# An antibody Fv against Giardia ribosomal protein L38E

The starting design is an antibody Fv that sits across a basic face of LSU ribosomal protein L38E from Giardia intestinalis. All structures and binding effects here are computed, not measured.

Target: MPNTITEENLMKMIADGRGKRLVVKSYSTGRLQGKVKLKLRTSKYLYTLTVPNADDAKSIVKGCKDKVEVQYVNDSE

Starting design: VH: EVQLVESGGGLVQPGGSLRLSCAASGFTDDDDGYHWVRQAPGKGLEWVGWISPELNSIDYADSVKGRFTISADTSKNTAYLQMNSLRAEDTAVYYCARGHNAMDYWGQGTLVTVSS VL: DIQMTQSPSSLSASVGDRVTITCRASQDIDEDLAWYQQKPGKAPKLLIYSADSLASGVPSRFSGSGSGTDFTLTISSLQPEDFATYYCQQYDDEPSTFGQGTKVEIK

Numbering is sequential along each chain. Binder residues are marked VH or VL, and unmarked residues are the target's.

Acidic side chains in CDR-L1 and CDR-L3 form salt bridges with the strand residues Lys25, Lys37, Lys39 and Arg41, while CDR-H1 aspartates pair with Lys44. CDR-H3 lies against Tyr45 and Leu46, and both chains surround the N-terminal Met1.

## 1. VL D30W and E31D

The interaction made by the VL D30W, E31D mutant is predicted to lose much of the starting design's strength. VL Asp30 pairs with Lys25 and Lys39, and VL Glu31 with Arg41. Tryptophan replaces a charge with bulk, and aspartate shortens the other acid's reach. Either could be responsible, and the mutant has no reliable pose to examine.

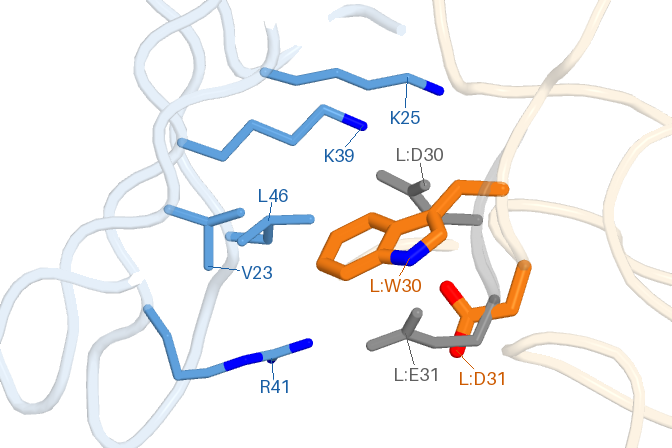
VL D30W and E31D near Lys25, Lys39 and Arg41, with old side chains gray, new ones orange and target residues blue. The close-ups each come from a single predicted structure, whose polar contacts are dashed; the description keeps to bonds found in a majority of the models.

## 2. VL D32E and D93N

For VL D32E with D93N, the computed verdict is an impaired binder. In the starting design, VL Asp32 bridges Lys39 and Arg41, and VL Asp93 pairs with Lys37. Lengthening one acid and neutralizing the other may disturb this network, but the mutant cannot be placed with confidence.

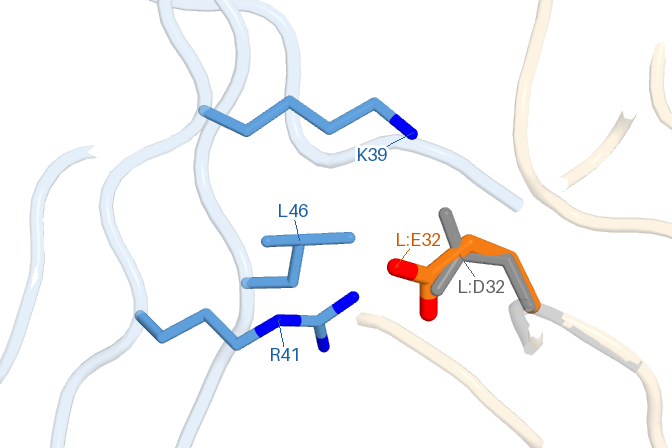
VL D32E beside Lys39, Arg41 and Leu46, with the mutant laid onto the earlier pose.

## 3. VH H100W and N101L

Under VH H100W and N101L, predicted affinity goes down sharply. VH His100 rests against Tyr45, and VH Asn101 hydrogen-bonds to the backbone of Met1 and Leu46. Leucine cannot make side-chain hydrogen bonds, a plausible cost, though the swaps come together and yield no dependable pose.

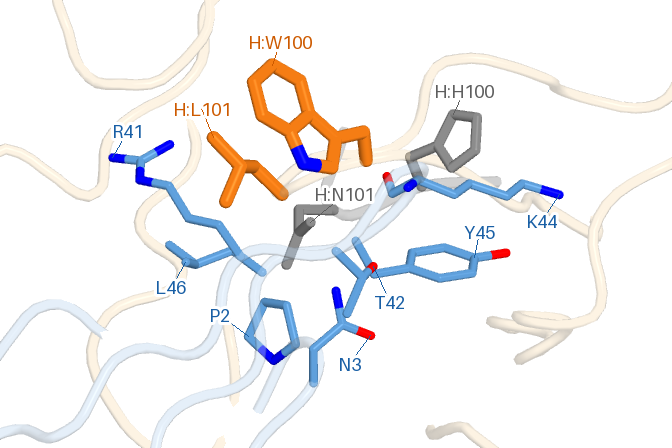
VH H100W and N101L near Tyr45 and Leu46.

## 4. VL S96E

The modelled effect of VL S96E on binding is unfavorable. VL Ser96 touches Met1, and glutamate probably brings a poorly accommodated charge next to that greasy side chain. The mutant's placement is uncertain, and the starting design remains the best so far.

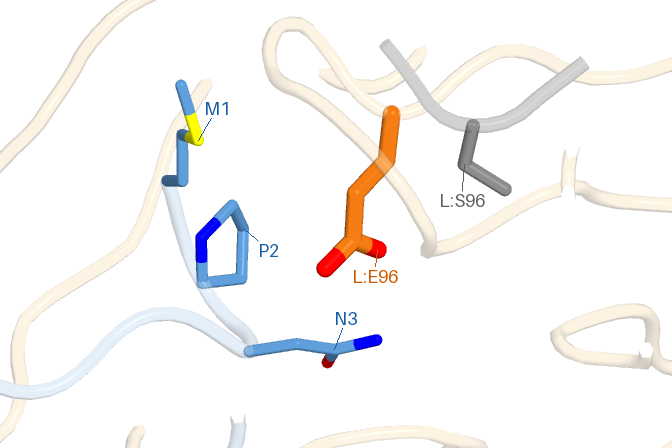
VL S96E near Met1, Pro2 and Asn3.

## 5. VH H100W and VL D28T

The VH H100W, VL D28T mutant is predicted to keep roughly the strength of the best design so far. VH Trp100 lies against Tyr45, as histidine does. VL Thr28 trades the salt bridge to Lys25 for hydrogen bonds with that lysine and the backbone of Asn74 and Asp75. Tryptophan is tolerated here, which points toward N101L as the trouble in mutant 3 without isolating it. Neither swap is kept.

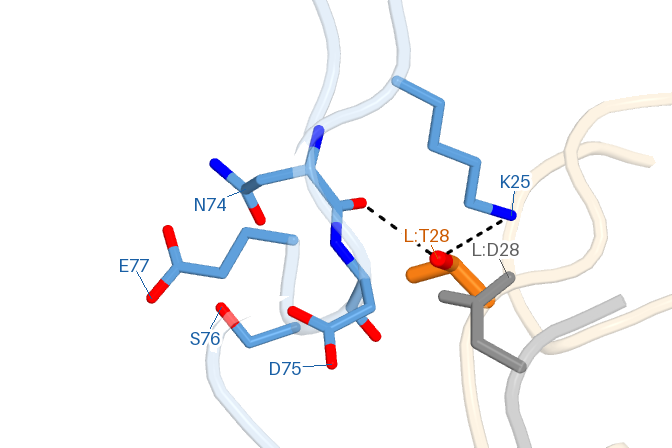
VL D28T with Lys25 and the target's tail from Asn74 to Glu77.

## 6. VH S57L and VL A55E

For VH S57L with VL A55E, the computed verdict is an improved binder. Neither original residue makes steady contact. VH Leu57 now lays its nonpolar side chain against Thr4 and Ile5, and VL Glu55 forms a salt bridge with Lys44. VH His100 also reaches Tyr47, while some contacts with Met1 and Asn3 disappear. Each swap suits its neighbors, so either may contribute, and both are carried forward.

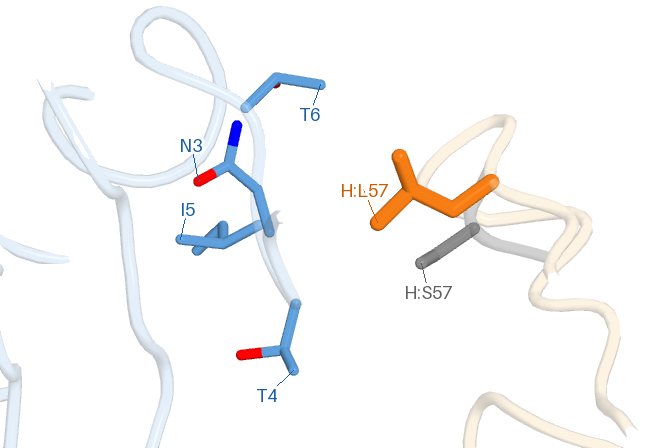
VH S57L beside Asn3, Thr4, Ile5 and Thr6.

## 7. VL D32E and E94L

Under VL D32E and E94L, predicted affinity goes down against the best design so far. The pose shifts, and VL Glu32 keeps Lys39 but loses Arg41 and Leu46. VL Leu94 touches Thr4, whereas the glutamate touches Pro2. VL Asp30 finds Tyr27 and Lys37, but this apparently does not offset the further loss of salt bridges from VL Asp28 to Lys25 and VL Glu31 to Arg41.

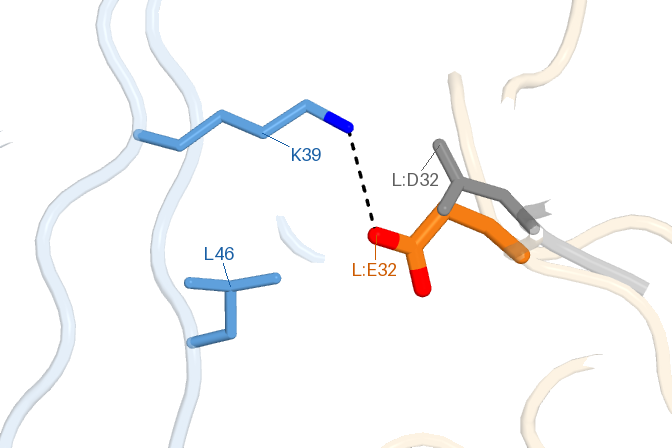
VL D32E near Lys39 and Leu46, with the old binder laid onto the new pose.

## 8. VL E94L and S96Y

The modelled effect of VL E94L with S96Y is strongly favorable. VL Leu94 keeps the glutamate's contact with Pro2 and adds Thr4. VL Tyr96 only grazes Thr4, where the serine by now has no steady partner. VH Trp50 also settles against Thr4, and VH Asp104 against Lys44. A more hydrophobic surface probably suits this uncharged N-terminal stretch, though the credit cannot be divided. Both swaps join the best design so far.

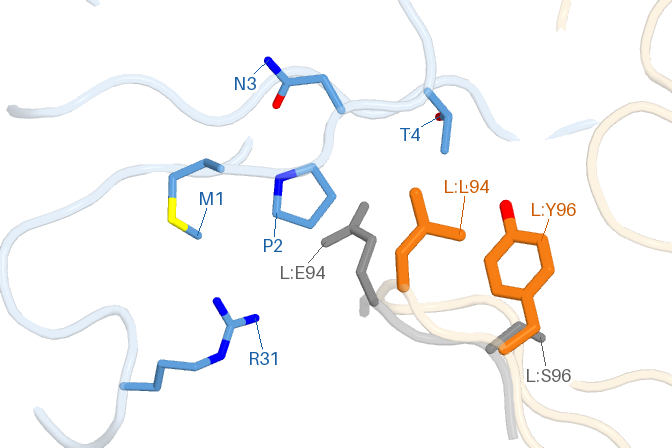
VL E94L and S96Y near Pro2, Asn3 and Thr4.

## 9. VL D32E

With VL D32E alone, the interaction is predicted to lose much of its strength. Glutamate keeps the aspartate's salt bridges to Lys39 and Arg41 and its contact with Leu46. Next door, VL Glu31 loses its salt bridge to Arg21 and its close fit against Arg41. The longer side chain may unsettle its neighbor in this setting, but the contacts do not fully explain so large a drop.

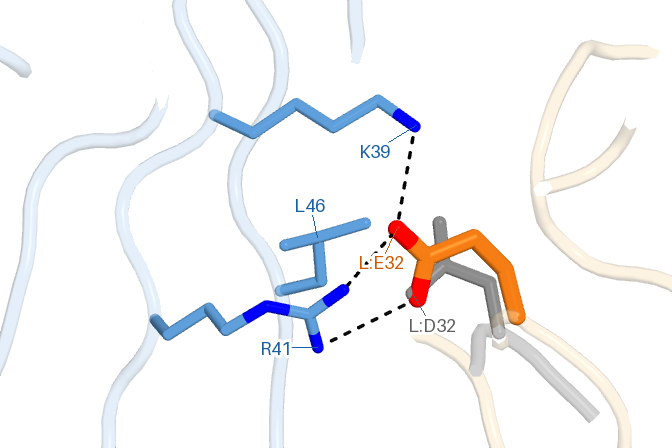
VL D32E with Lys39, Arg41 and Leu46.

## 10. VL E31M and Y49A

For VL E31M with Y49A, the computed verdict is a badly impaired binder. VL Glu31 pairs with Arg21 and Arg41, and the framework residue VL Tyr49 lies against Lys44. Methionine removes the charge and alanine removes the ring, so both sites probably lose support. No trustworthy pose emerges.

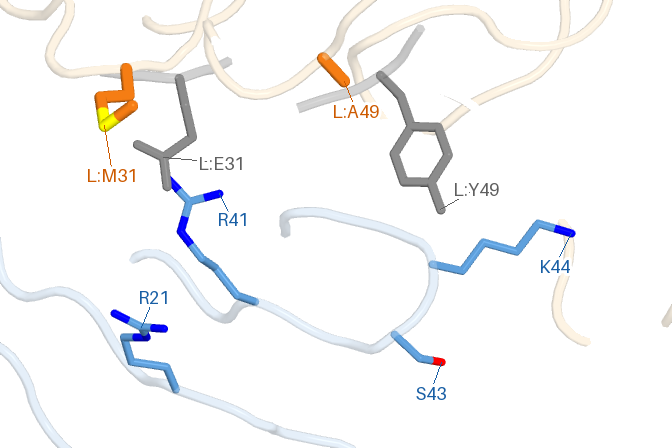
VL E31M and Y49A near Arg21, Arg41 and Lys44.

## 11. VH A102F

Under VH A102F, predicted affinity goes up. Alanine only brushes Tyr45, while phenylalanine rests against both Tyr45 and Lys44, although VH Asp104 loses some contact with that lysine. The ring probably fills spare room beside the tyrosine and the lysine's hydrocarbon stem. This swap is carried forward.

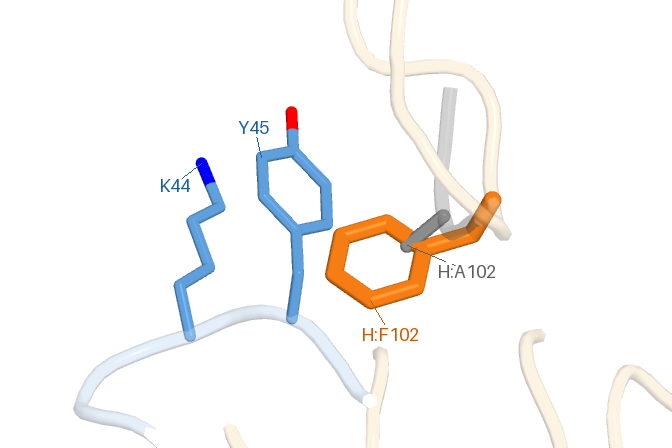
VH A102F with Lys44 and Tyr45.

## 12. VH G99V

The modelled effect of VH G99V is strongly unfavorable. Valine makes fuller contact with Tyr45 than glycine does, but the pose shifts. VH Trp50 and VH Leu57 come off Thr4, and VH Leu55 comes off Ile5. Glycine may be needed for the room or backbone freedom that lets the Fv sit against both regions.

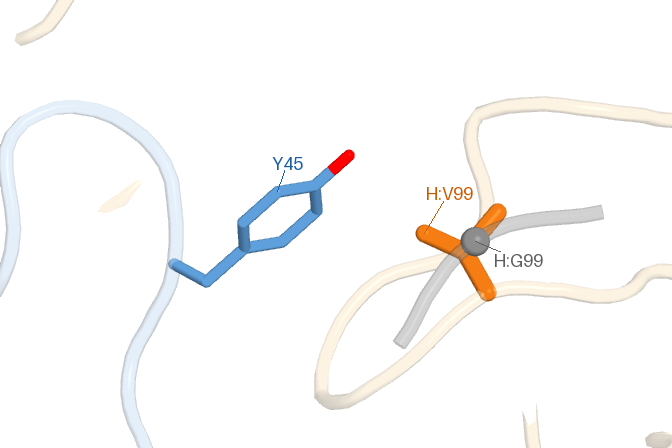
VH G99V beside Tyr45.

## 13. VH W50R and G99D

The VH W50R, G99D mutant is predicted to bind far more weakly than the best design so far. VH Arg50 merely skims Asn3 and Thr4, where tryptophan sits firmly against Thr4. VH Asp99 gains a hydrogen bond to Tyr45, yet VH His100 loses Thr4 and VL Asp93 loses Lys37. This fits a need for glycine at VH 99, though losing the tryptophan could also matter.

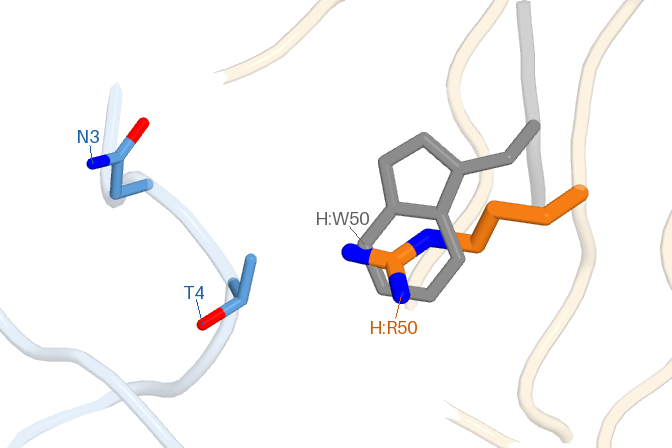
VH W50R near Asn3 and Thr4.

## 14. VL D32E and D93E

For VL D32E with D93E, the computed verdict is a roughly equivalent binder. VL Glu32 retains the aspartate's partners, and VL Glu93 still pairs with Arg31 and Lys37 while also lying against Met1. VH Glu54 gains a salt bridge to Arg18, but VL Asp92 loses its backbone hydrogen bond to Lys37. Since D32E alone is costly in mutant 9, D93E seems to compensate. Neither swap is kept.

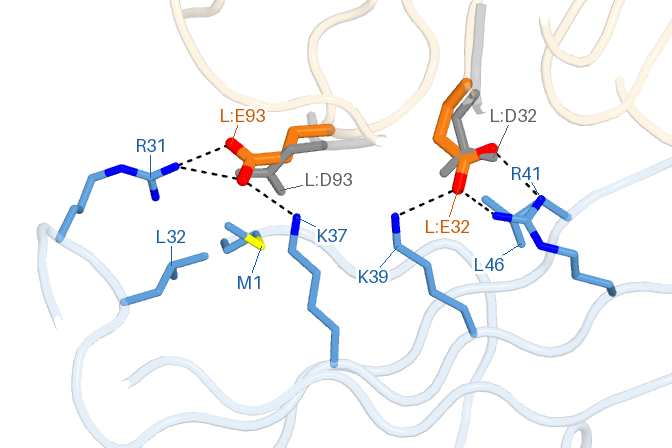
VL D93E and D32E with Met1, Arg31, Lys37, Lys39 and Arg41.

## 15. VH L57E and VL D32L

Under VH L57E and VL D32L, predicted affinity falls steeply. VH Glu57 touches Asn3 and Thr4 but gives up Ile5. VL Leu32 stays against Arg41 and Leu46 but cannot form the salt bridges to Lys39 and Arg41. VL Asp28 and VL Asp30 also lose their pairing with Lys25. Both swaps look mismatched, with a charge facing an uncharged patch and a hydrocarbon facing basic residues.

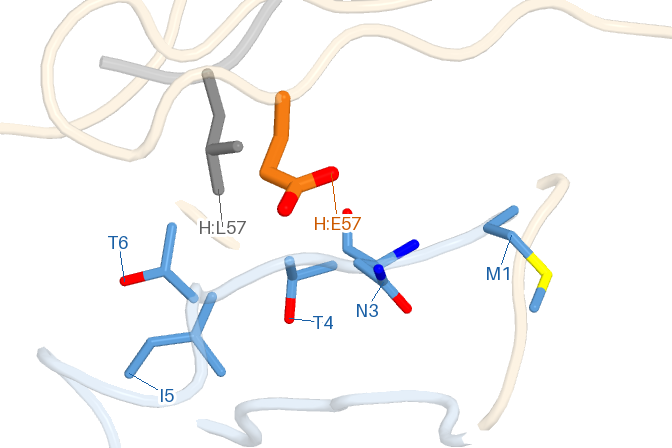
VH L57E near Asn3, Thr4 and Ile5.

## What the target wants from a binder

The best design overall is mutant 11, which carries VH S57L and A102F with VL A55E, E94L and S96Y. It is predicted to bind far better than the start, with a confidently modelled interface.

Final design: VH: EVQLVESGGGLVQPGGSLRLSCAASGFTDDDDGYHWVRQAPGKGLEWVGWISPELNLIDYADSVKGRFTISADTSKNTAYLQMNSLRAEDTAVYYCARGHNFMDYWGQGTLVTVSS VL: DIQMTQSPSSLSASVGDRVTITCRASQDIDEDLAWYQQKPGKAPKLLIYSADSLESGVPSRFSGSGSGTDFTLTISSLQPEDFATYYCQQYDDLPYTFGQGTKVEIK

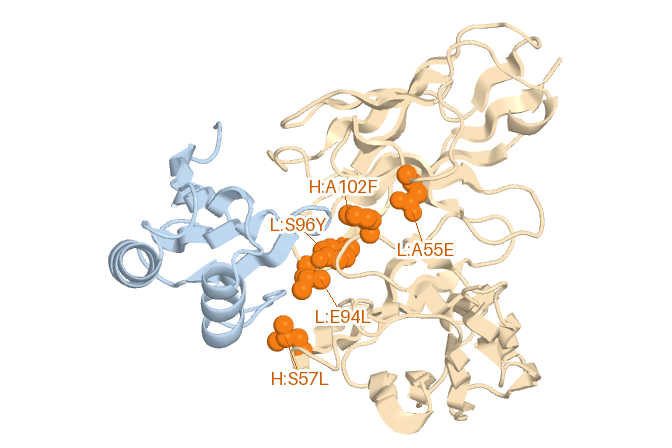
The final complex, with the target pale blue, the binder pale orange and side chains that differ from the start as orange spheres.

The predictions favor acids facing the basic patch of Arg21, Lys25, Arg31, Lys37, Lys39 and Arg41. These come from VL 28, 30, 31, 32, 92 and 93. Length matters at VL 32, where aspartate is preferred and glutamate breaks even only alongside VL Glu93.

At the N-terminal stretch of Pro2, Thr4 and Ile5, they favor hydrophobic side chains: VH Trp50, VH Leu55, VH Leu57 and VL Leu94, with VL Tyr96 nearby. From Lys44 to Leu46, they favor rings at VH 100, VH 102 and VL 49, acids at VL 55 and VH 104, and VH Asn101 hydrogen-bonding to the target's backbone.

The predictions argue against replacing VH Gly99, stripping charge from VL 30 to 32, or adding charge at VH 50, VH 57 or VL 96, though several of these warnings rest on paired swaps. A new local contact appears to be worth little if it pulls the rest of the Fv out of place.